Designing a nanobody against a spore coat protein

The site on this spore coat protein poses a problem of mixed chemistry. Its helices present leucines and small alanines, which offer nonpolar surface, among glutamates, a lysine and an arginine, which are costly to shield from water without a polar partner. A binder must accommodate both.

The target sequence is MQSTNMQPLSGKELEYIVDSISNEELLLKQCAATAASIQHPAIQQACLQLARTHEHHLNLLSNALQQHQQLAPMQPQQ

The starting design, a 113-residue nanobody, is DVQLVESGGGLVQPGGSLRLSCAASESISNFTLMAWYRQGPGEQRELVAVILSDDSTAYADSVKGRFTISRDNAKNMVYLLMSNLRPEDTAVYYCNRGSNGPWGQGTQVTVSS

All structures and binding outcomes here are computed, and none is measured in an experiment. Residues are numbered sequentially along each chain, without an antibody numbering scheme. Every substitution is in the nanobody, whose binding loops are CDR1, CDR2 and CDR3. Each mutant is made from and compared with the best design so far, called the reference.

1. Is the mutant with Thr32Ile, Tyr59Val and Asn100Gly predicted to bind more strongly? No, it appears to bind more weakly. Each loop loses a polar side chain, but neither this mutant nor the starting design can be placed reliably on the target, so no contact explains the decline. The starting design remains the reference.

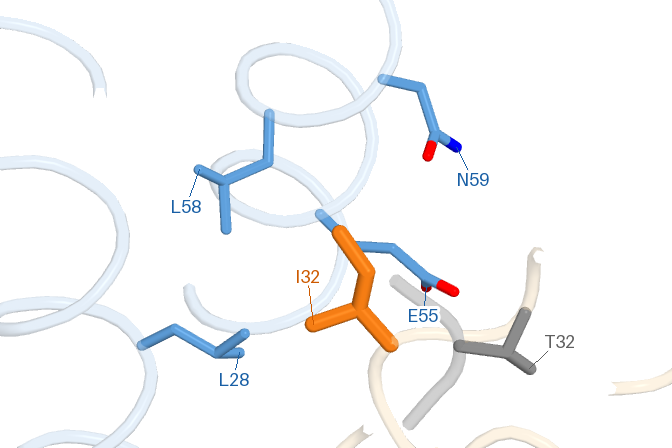
Thr32Ile is shown with the old binder laid onto the new pose, the old side chain gray, the new one orange, and target Leu28, Glu55, Leu58 and Asn59 blue. Each close-up shows one of several predicted models, with close polar atoms joined by dashes; the text counts only contacts that most of the models share.

2. After Val50Phe, Ala58Ile and Tyr59Leu, does predicted binding go down? Yes, it goes down. These CDR2 substitutions add nonpolar bulk at two positions and remove a hydroxyl-bearing ring at the third. The greasier loop leaves the binding mode unresolved, and the set is dropped.

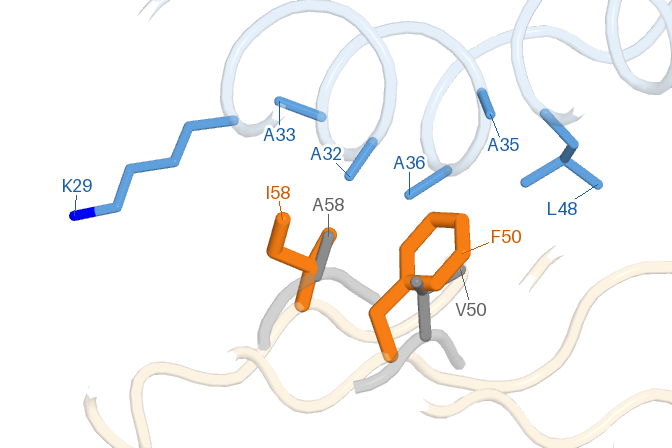
Ala58Ile and Val50Phe are shown with target Lys29, Ala32, Ala33, Ala35, Ala36 and Leu48.

3. If we make Leu52Tyr, do we lose predicted affinity? Yes, it falls. A branched aliphatic side chain in CDR2 becomes a larger aromatic one. The position may dislike bulk, although without a dependable pose that is only a guess. Leucine stays.

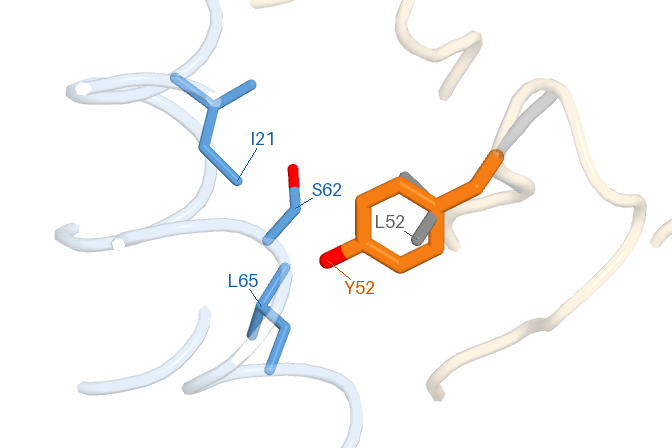
Leu52Tyr is shown with target Ile21, Ser62 and Leu65, the old binder laid onto the new pose.

4. Is the Asp54Ser mutant predicted to bind more strongly? No, it appears weaker. CDR2 trades a negative charge for a small neutral side chain. The placement is too uncertain to reveal a partner for either, and aspartate is retained.

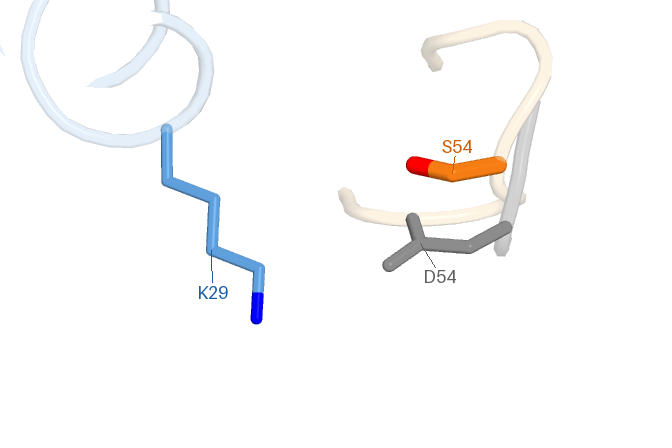
Asp54Ser is shown with target Lys29.

5. After Thr32Ser, Leu52Ile and Ser99His, does predicted binding decline? Yes, it declines. Conservative changes in CDR1 and CDR2 accompany a new imidazole ring in CDR3. With no trustworthy pose, none can be singled out, and the reference stands.

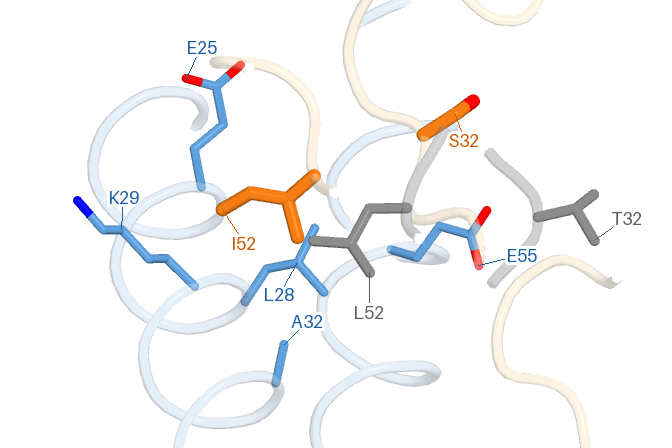
Leu52Ile and Thr32Ser are shown with target Glu25, Leu28, Lys29, Ala32 and Glu55.

6. If we make Val50Thr, do we lose predicted affinity? No, it stays about the same. Threonine keeps the branched shape of this CDR2 valine while replacing a methyl with a hydroxyl. The nanobody's position is still unsettled, and the substitution is not carried forward.

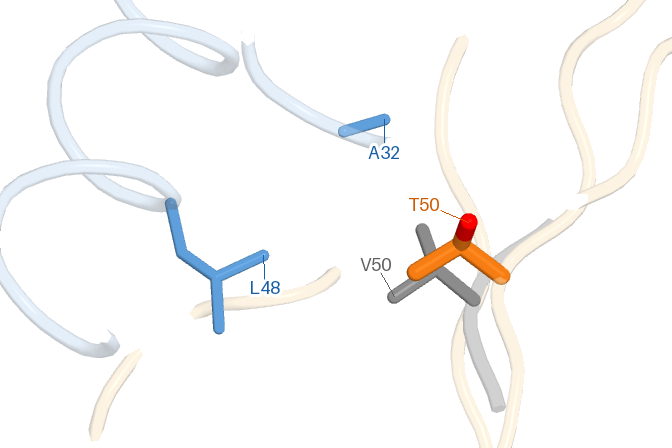
Val50Thr is shown with target Ala32 and Leu48.

7. Is the mutant with Leu52Trp, Ser53Lys and Ser99Tyr predicted to bind more strongly? No, it appears weaker and is set aside. CDR2 gains a large ring and a positive charge, and CDR3 gains another ring. This fits a dislike of aromatics at binder position 52, but there are no reliable contacts to test the idea.

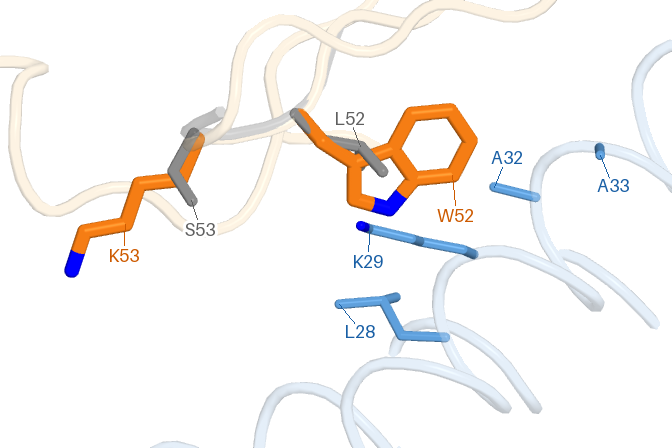
Leu52Trp and Ser53Lys are shown with target Leu28, Lys29, Ala32 and Ala33, the old binder laid onto the new pose.

8. After Asp54Asn, Ser56Asp and Gly98Leu, does predicted binding go down? Yes, it drops. The negative charge moves along CDR2, while CDR3 exchanges a flexible glycine for a bulky residue. The pose remains too doubtful to supply a cause, and the starting design is still the reference.

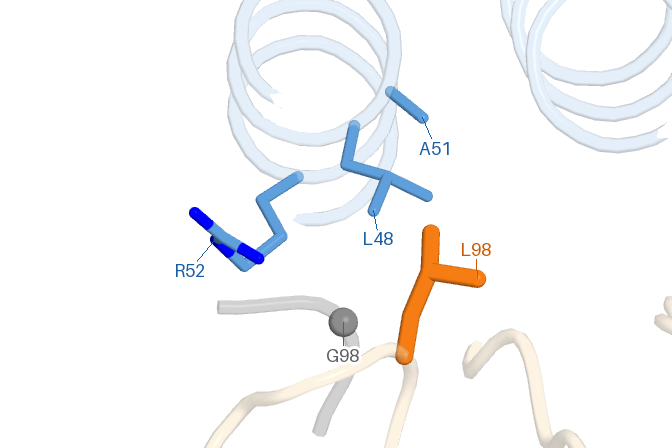
Gly98Leu is shown with target Leu48, Ala51 and Arg52.

9. If we make Phe31Ile, Thr32Arg and Ala58Tyr, do we lose predicted affinity? No, we gain a great deal, and a defined pose emerges. In CDR1, Arg32 lies against target Leu28, Glu55 and Leu58, with a backbone hydrogen bond to Glu55 and another hydrogen bond to Ser62. Arginine's long stem and polar tip plausibly suit this mixed patch. Binder Ile31 only grazes target Glu55, while Tyr58 in CDR2 covers target Ala32 and Ala33, whose small side chains leave room for a ring. The credit belongs to the set, which becomes the reference.

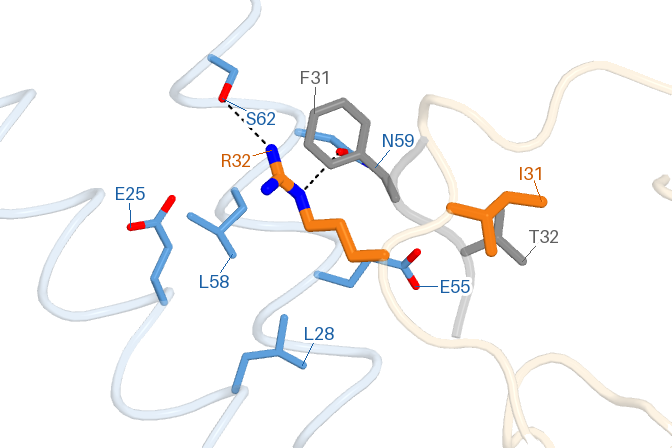
Thr32Arg and Phe31Ile are shown with target Glu25, Leu28, Glu55, Leu58, Asn59 and Ser62.

10. Is the mutant with Arg32Tyr, Leu33Tyr and Arg97Glu predicted to bind more strongly? No, it appears far weaker, and the defined pose is lost. CDR1 gives up the well-connected Arg32 and puts a ring in place of Leu33, which lightly touches target residues including Leu28 and Leu48. In the reference, CDR3's Arg97 forms a salt bridge with target Glu55, which a glutamate would be expected to repel. Any of these could contribute, and none is kept.

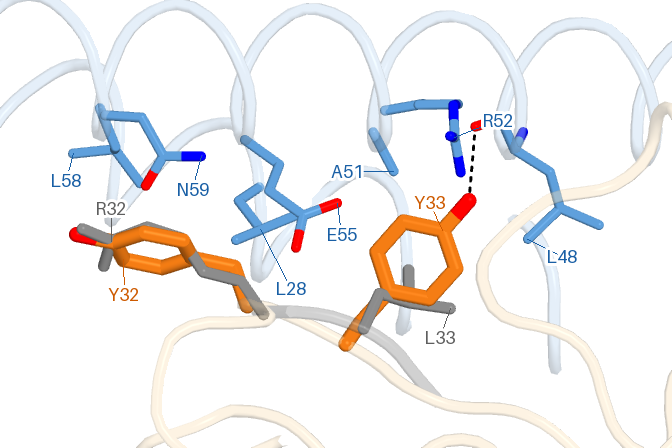
Arg32Tyr and Leu33Tyr are shown with target Leu28, Leu48, Ala51, Arg52, Glu55, Leu58 and Asn59.

11. After Asp54Trp, Arg97Gln and Gly98Gln, does predicted binding go down? Yes, steeply, and no reliable pose remains. The mutant removes the charges that pair binder Asp54 with target Lys29 and binder Arg97 with target Glu55. It also enlarges Gly98, which skims target Gln45, Leu48 and Arg52. Lost salt bridges and crowding are both plausible causes, and the reference holds.

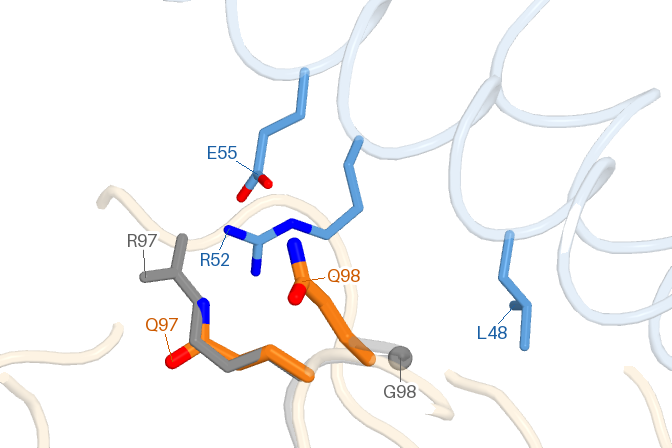
Arg97Gln and Gly98Gln are shown with target Leu48, Arg52 and Glu55, the mutant laid onto the reference pose.

12. If we make Ser53Asp, do we lose predicted affinity? No, we gain it, and this mutant becomes the reference. Neither serine nor aspartate at this CDR2 position keeps a consistent contact with the target. The gain belongs to this single substitution, but the contacts do not explain it.

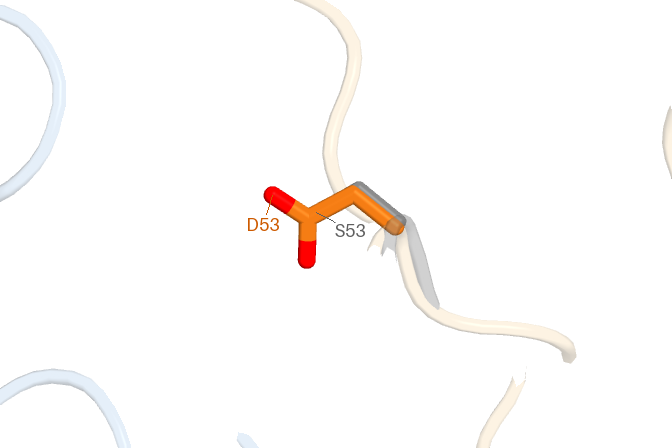
Ser53Asp is shown with no target residue near enough to be drawn.

13. Is the mutant with Arg32Lys, Asp54Thr and Arg97Phe predicted to bind more strongly? No, it appears weaker, and it sits differently on the target. Where binder Arg32 hydrogen-bonds to target Glu55, Asn59 and Ser62, Lys32 rests on target Leu48 near the like-charged Arg52. Binder Thr54 hydrogen-bonds to target Glu55 in place of the salt bridge to Lys29, and binder Phe97 merely brushes target Gln44, losing the bridge to Glu55. Keeping a positive charge at position 32 does not preserve the pose in this combination, which is discarded.

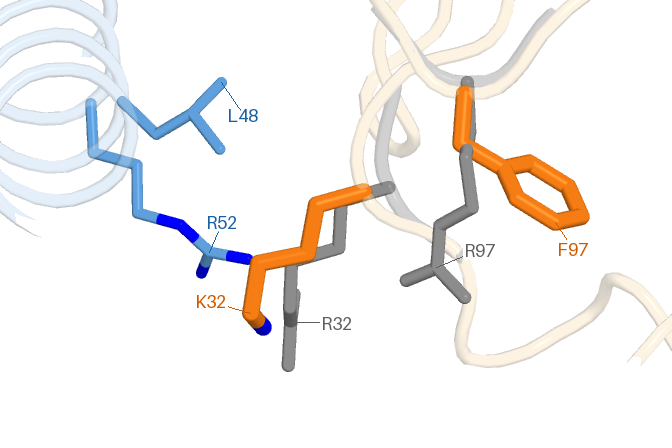
Arg32Lys and Arg97Phe are shown with target Leu48 and Arg52, the old binder laid onto the new pose.

14. After Leu52Ile, Tyr59Phe and Ser99Asp, does predicted binding go down? No, it goes up, and all three enter the reference. In CDR3, Ser99 hardly reaches target Arg52, whereas Asp99 forms a salt bridge with it, perhaps offsetting the nearby positive charge of binder Arg97. In CDR2, Ile52 keeps the packing against target Leu28 and Lys29 but not Ala32, and Phe59 skims target Ala36 as tyrosine does. Elsewhere, binder Asn30 and Leu33 settle against target Asn59 and Leu48 respectively, while binder Arg32 and Leu47 lose their packing with target Leu28 and Ala36. The new salt bridge is an attractive explanation, but no mutant isolates it.

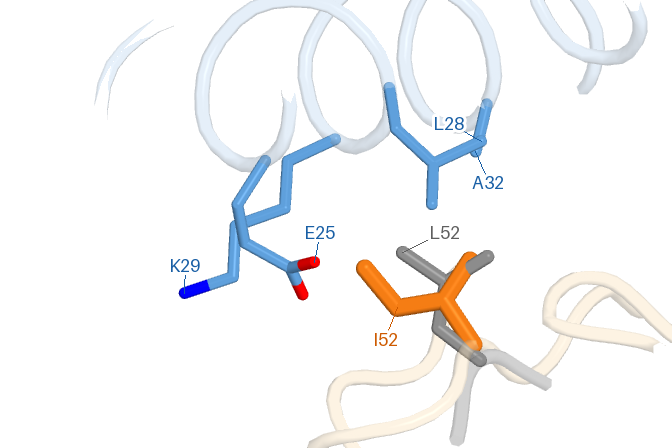
Leu52Ile is shown with target Glu25, Leu28, Lys29 and Ala32.

15. If we make Ile31Glu, Arg97Leu and Asn100Gln, do we lose predicted affinity? Yes, it falls sharply. Target Glu55 loses its salt bridge to binder Arg97 and gains a like-charged neighbor in Glu31, probably a double penalty. Binder Leu97 makes a backbone hydrogen bond to target Arg52, and Gln100 leans on that arginine, whereas Asn100 lies against target Gln45. Binder Asn30 and Leu33 also lose their hold on target Asn59 and Leu48. The reference is unchanged.

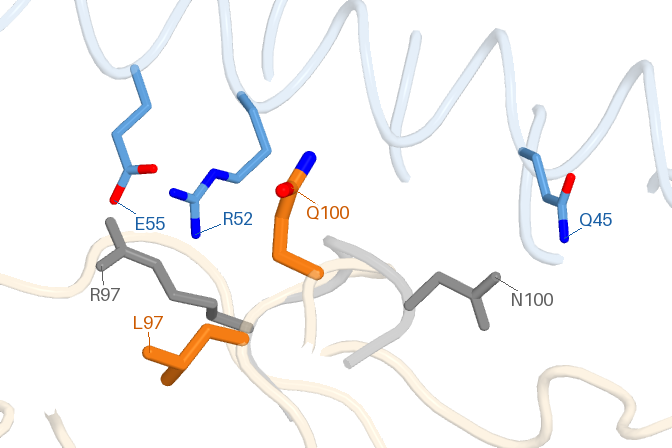
Arg97Leu and Asn100Gln are shown with target Gln45, Arg52 and Glu55.

16. Is the Asp53Leu mutant predicted to bind more strongly? No, it appears weaker. In the current reference, binder Asp53 lies near target Glu25, so removing its charge might seem helpful. Yet leucine finds no lasting contact, and binder Asn30 and Arg32 lose their hydrogen bonds to target Asn59. New packing by binder Arg32, Tyr37 and Leu47 apparently does not compensate. The effect may be indirect, through the seating of the loops, and aspartate stays.

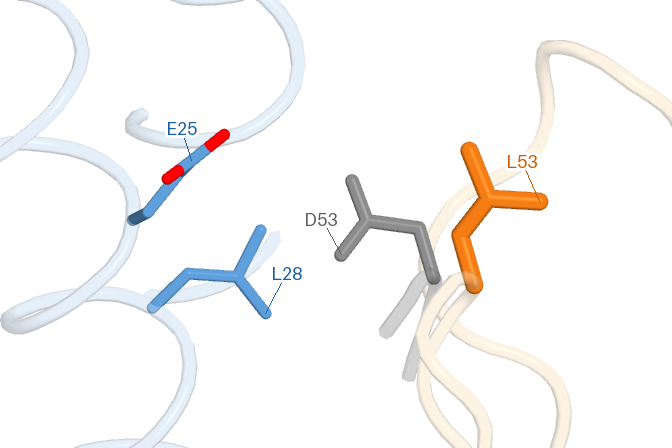
Asp53Leu is shown with target Glu25 and Leu28.

17. After Asn30Asp, Ile31Val and Ser56Val, does predicted binding go down? Yes, it goes down. The two CDR1 positions keep their contacts with target Asn59 and Glu55. In CDR2, Val56 presses against target Lys29, which serine only grazes, and binder Asp54 loses its salt bridge to that lysine. Binder Leu33 and Arg97 lose packing against target Leu48 and Arg52. These losses may outweigh the gains, which include hydrogen bonds from binder Leu33 and Tyr58, and the set is not adopted.

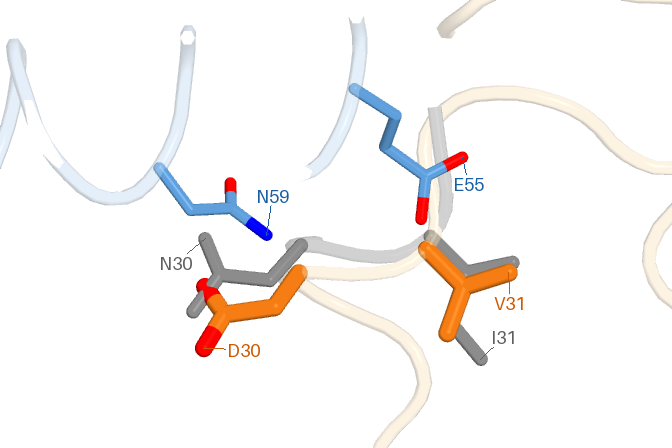
Asn30Asp and Ile31Val are shown with target Glu55 and Asn59.

The best design overall is mutant 14, which carries Phe31Ile, Thr32Arg, Leu52Ile, Ser53Asp, Ala58Tyr, Tyr59Phe and Ser99Asp. It is predicted to bind far better than the starting design, with a confidently modelled interface.

Its sequence is DVQLVESGGGLVQPGGSLRLSCAASESISNIRLMAWYRQGPGEQRELVAVIIDDDSTYFADSVKGRFTISRDNAKNMVYLLMSNLRPEDTAVYYCNRGDNGPWGQGTQVTVSS

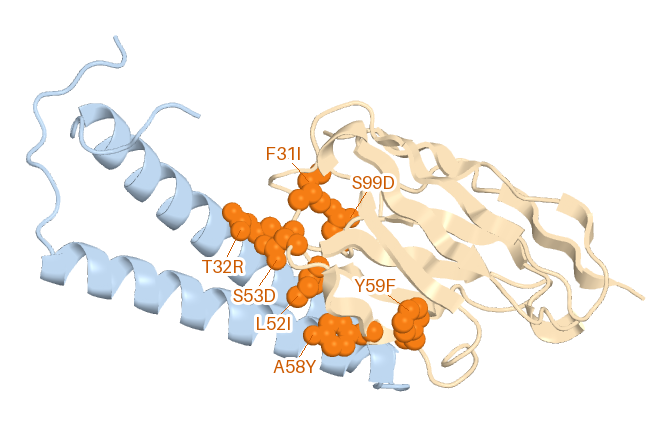
The whole final complex is shown with the target pale blue, the binder pale orange, and side chains that differ from the start as orange spheres.

The predictions favor a binder that meets this target's charges with opposite ones: Asp54 for target Lys29, Arg97 for target Glu55, and Asp99 for target Arg52. In CDR1 they favor a long, hydrogen-bonding Arg32 across target Glu55, Leu58 and Asn59, supported by a polar Asn30. They also prefer aspartate to serine or leucine at binder position 53, for reasons its own contacts do not reveal.

For packing, the favored design puts an aromatic Tyr58 over target Ala32 and Ala33, and a short amide, Asn100, against target Gln45. Aliphatic side chains add to this, with Ile52 on target Leu28 and Lys29, Leu33 on target Leu48, and framework Leu47 on target Ala35 and Gln44.

The predictions argue against replacing binder Arg32, Asp54 or Arg97, bringing an acidic side chain up to target Glu55, or, more tentatively, placing an aromatic ring at binder position 52. Most of this evidence comes from combined substitutions, so it supports the overall pattern of paired charges and fitted nonpolar contacts more firmly than any single residue.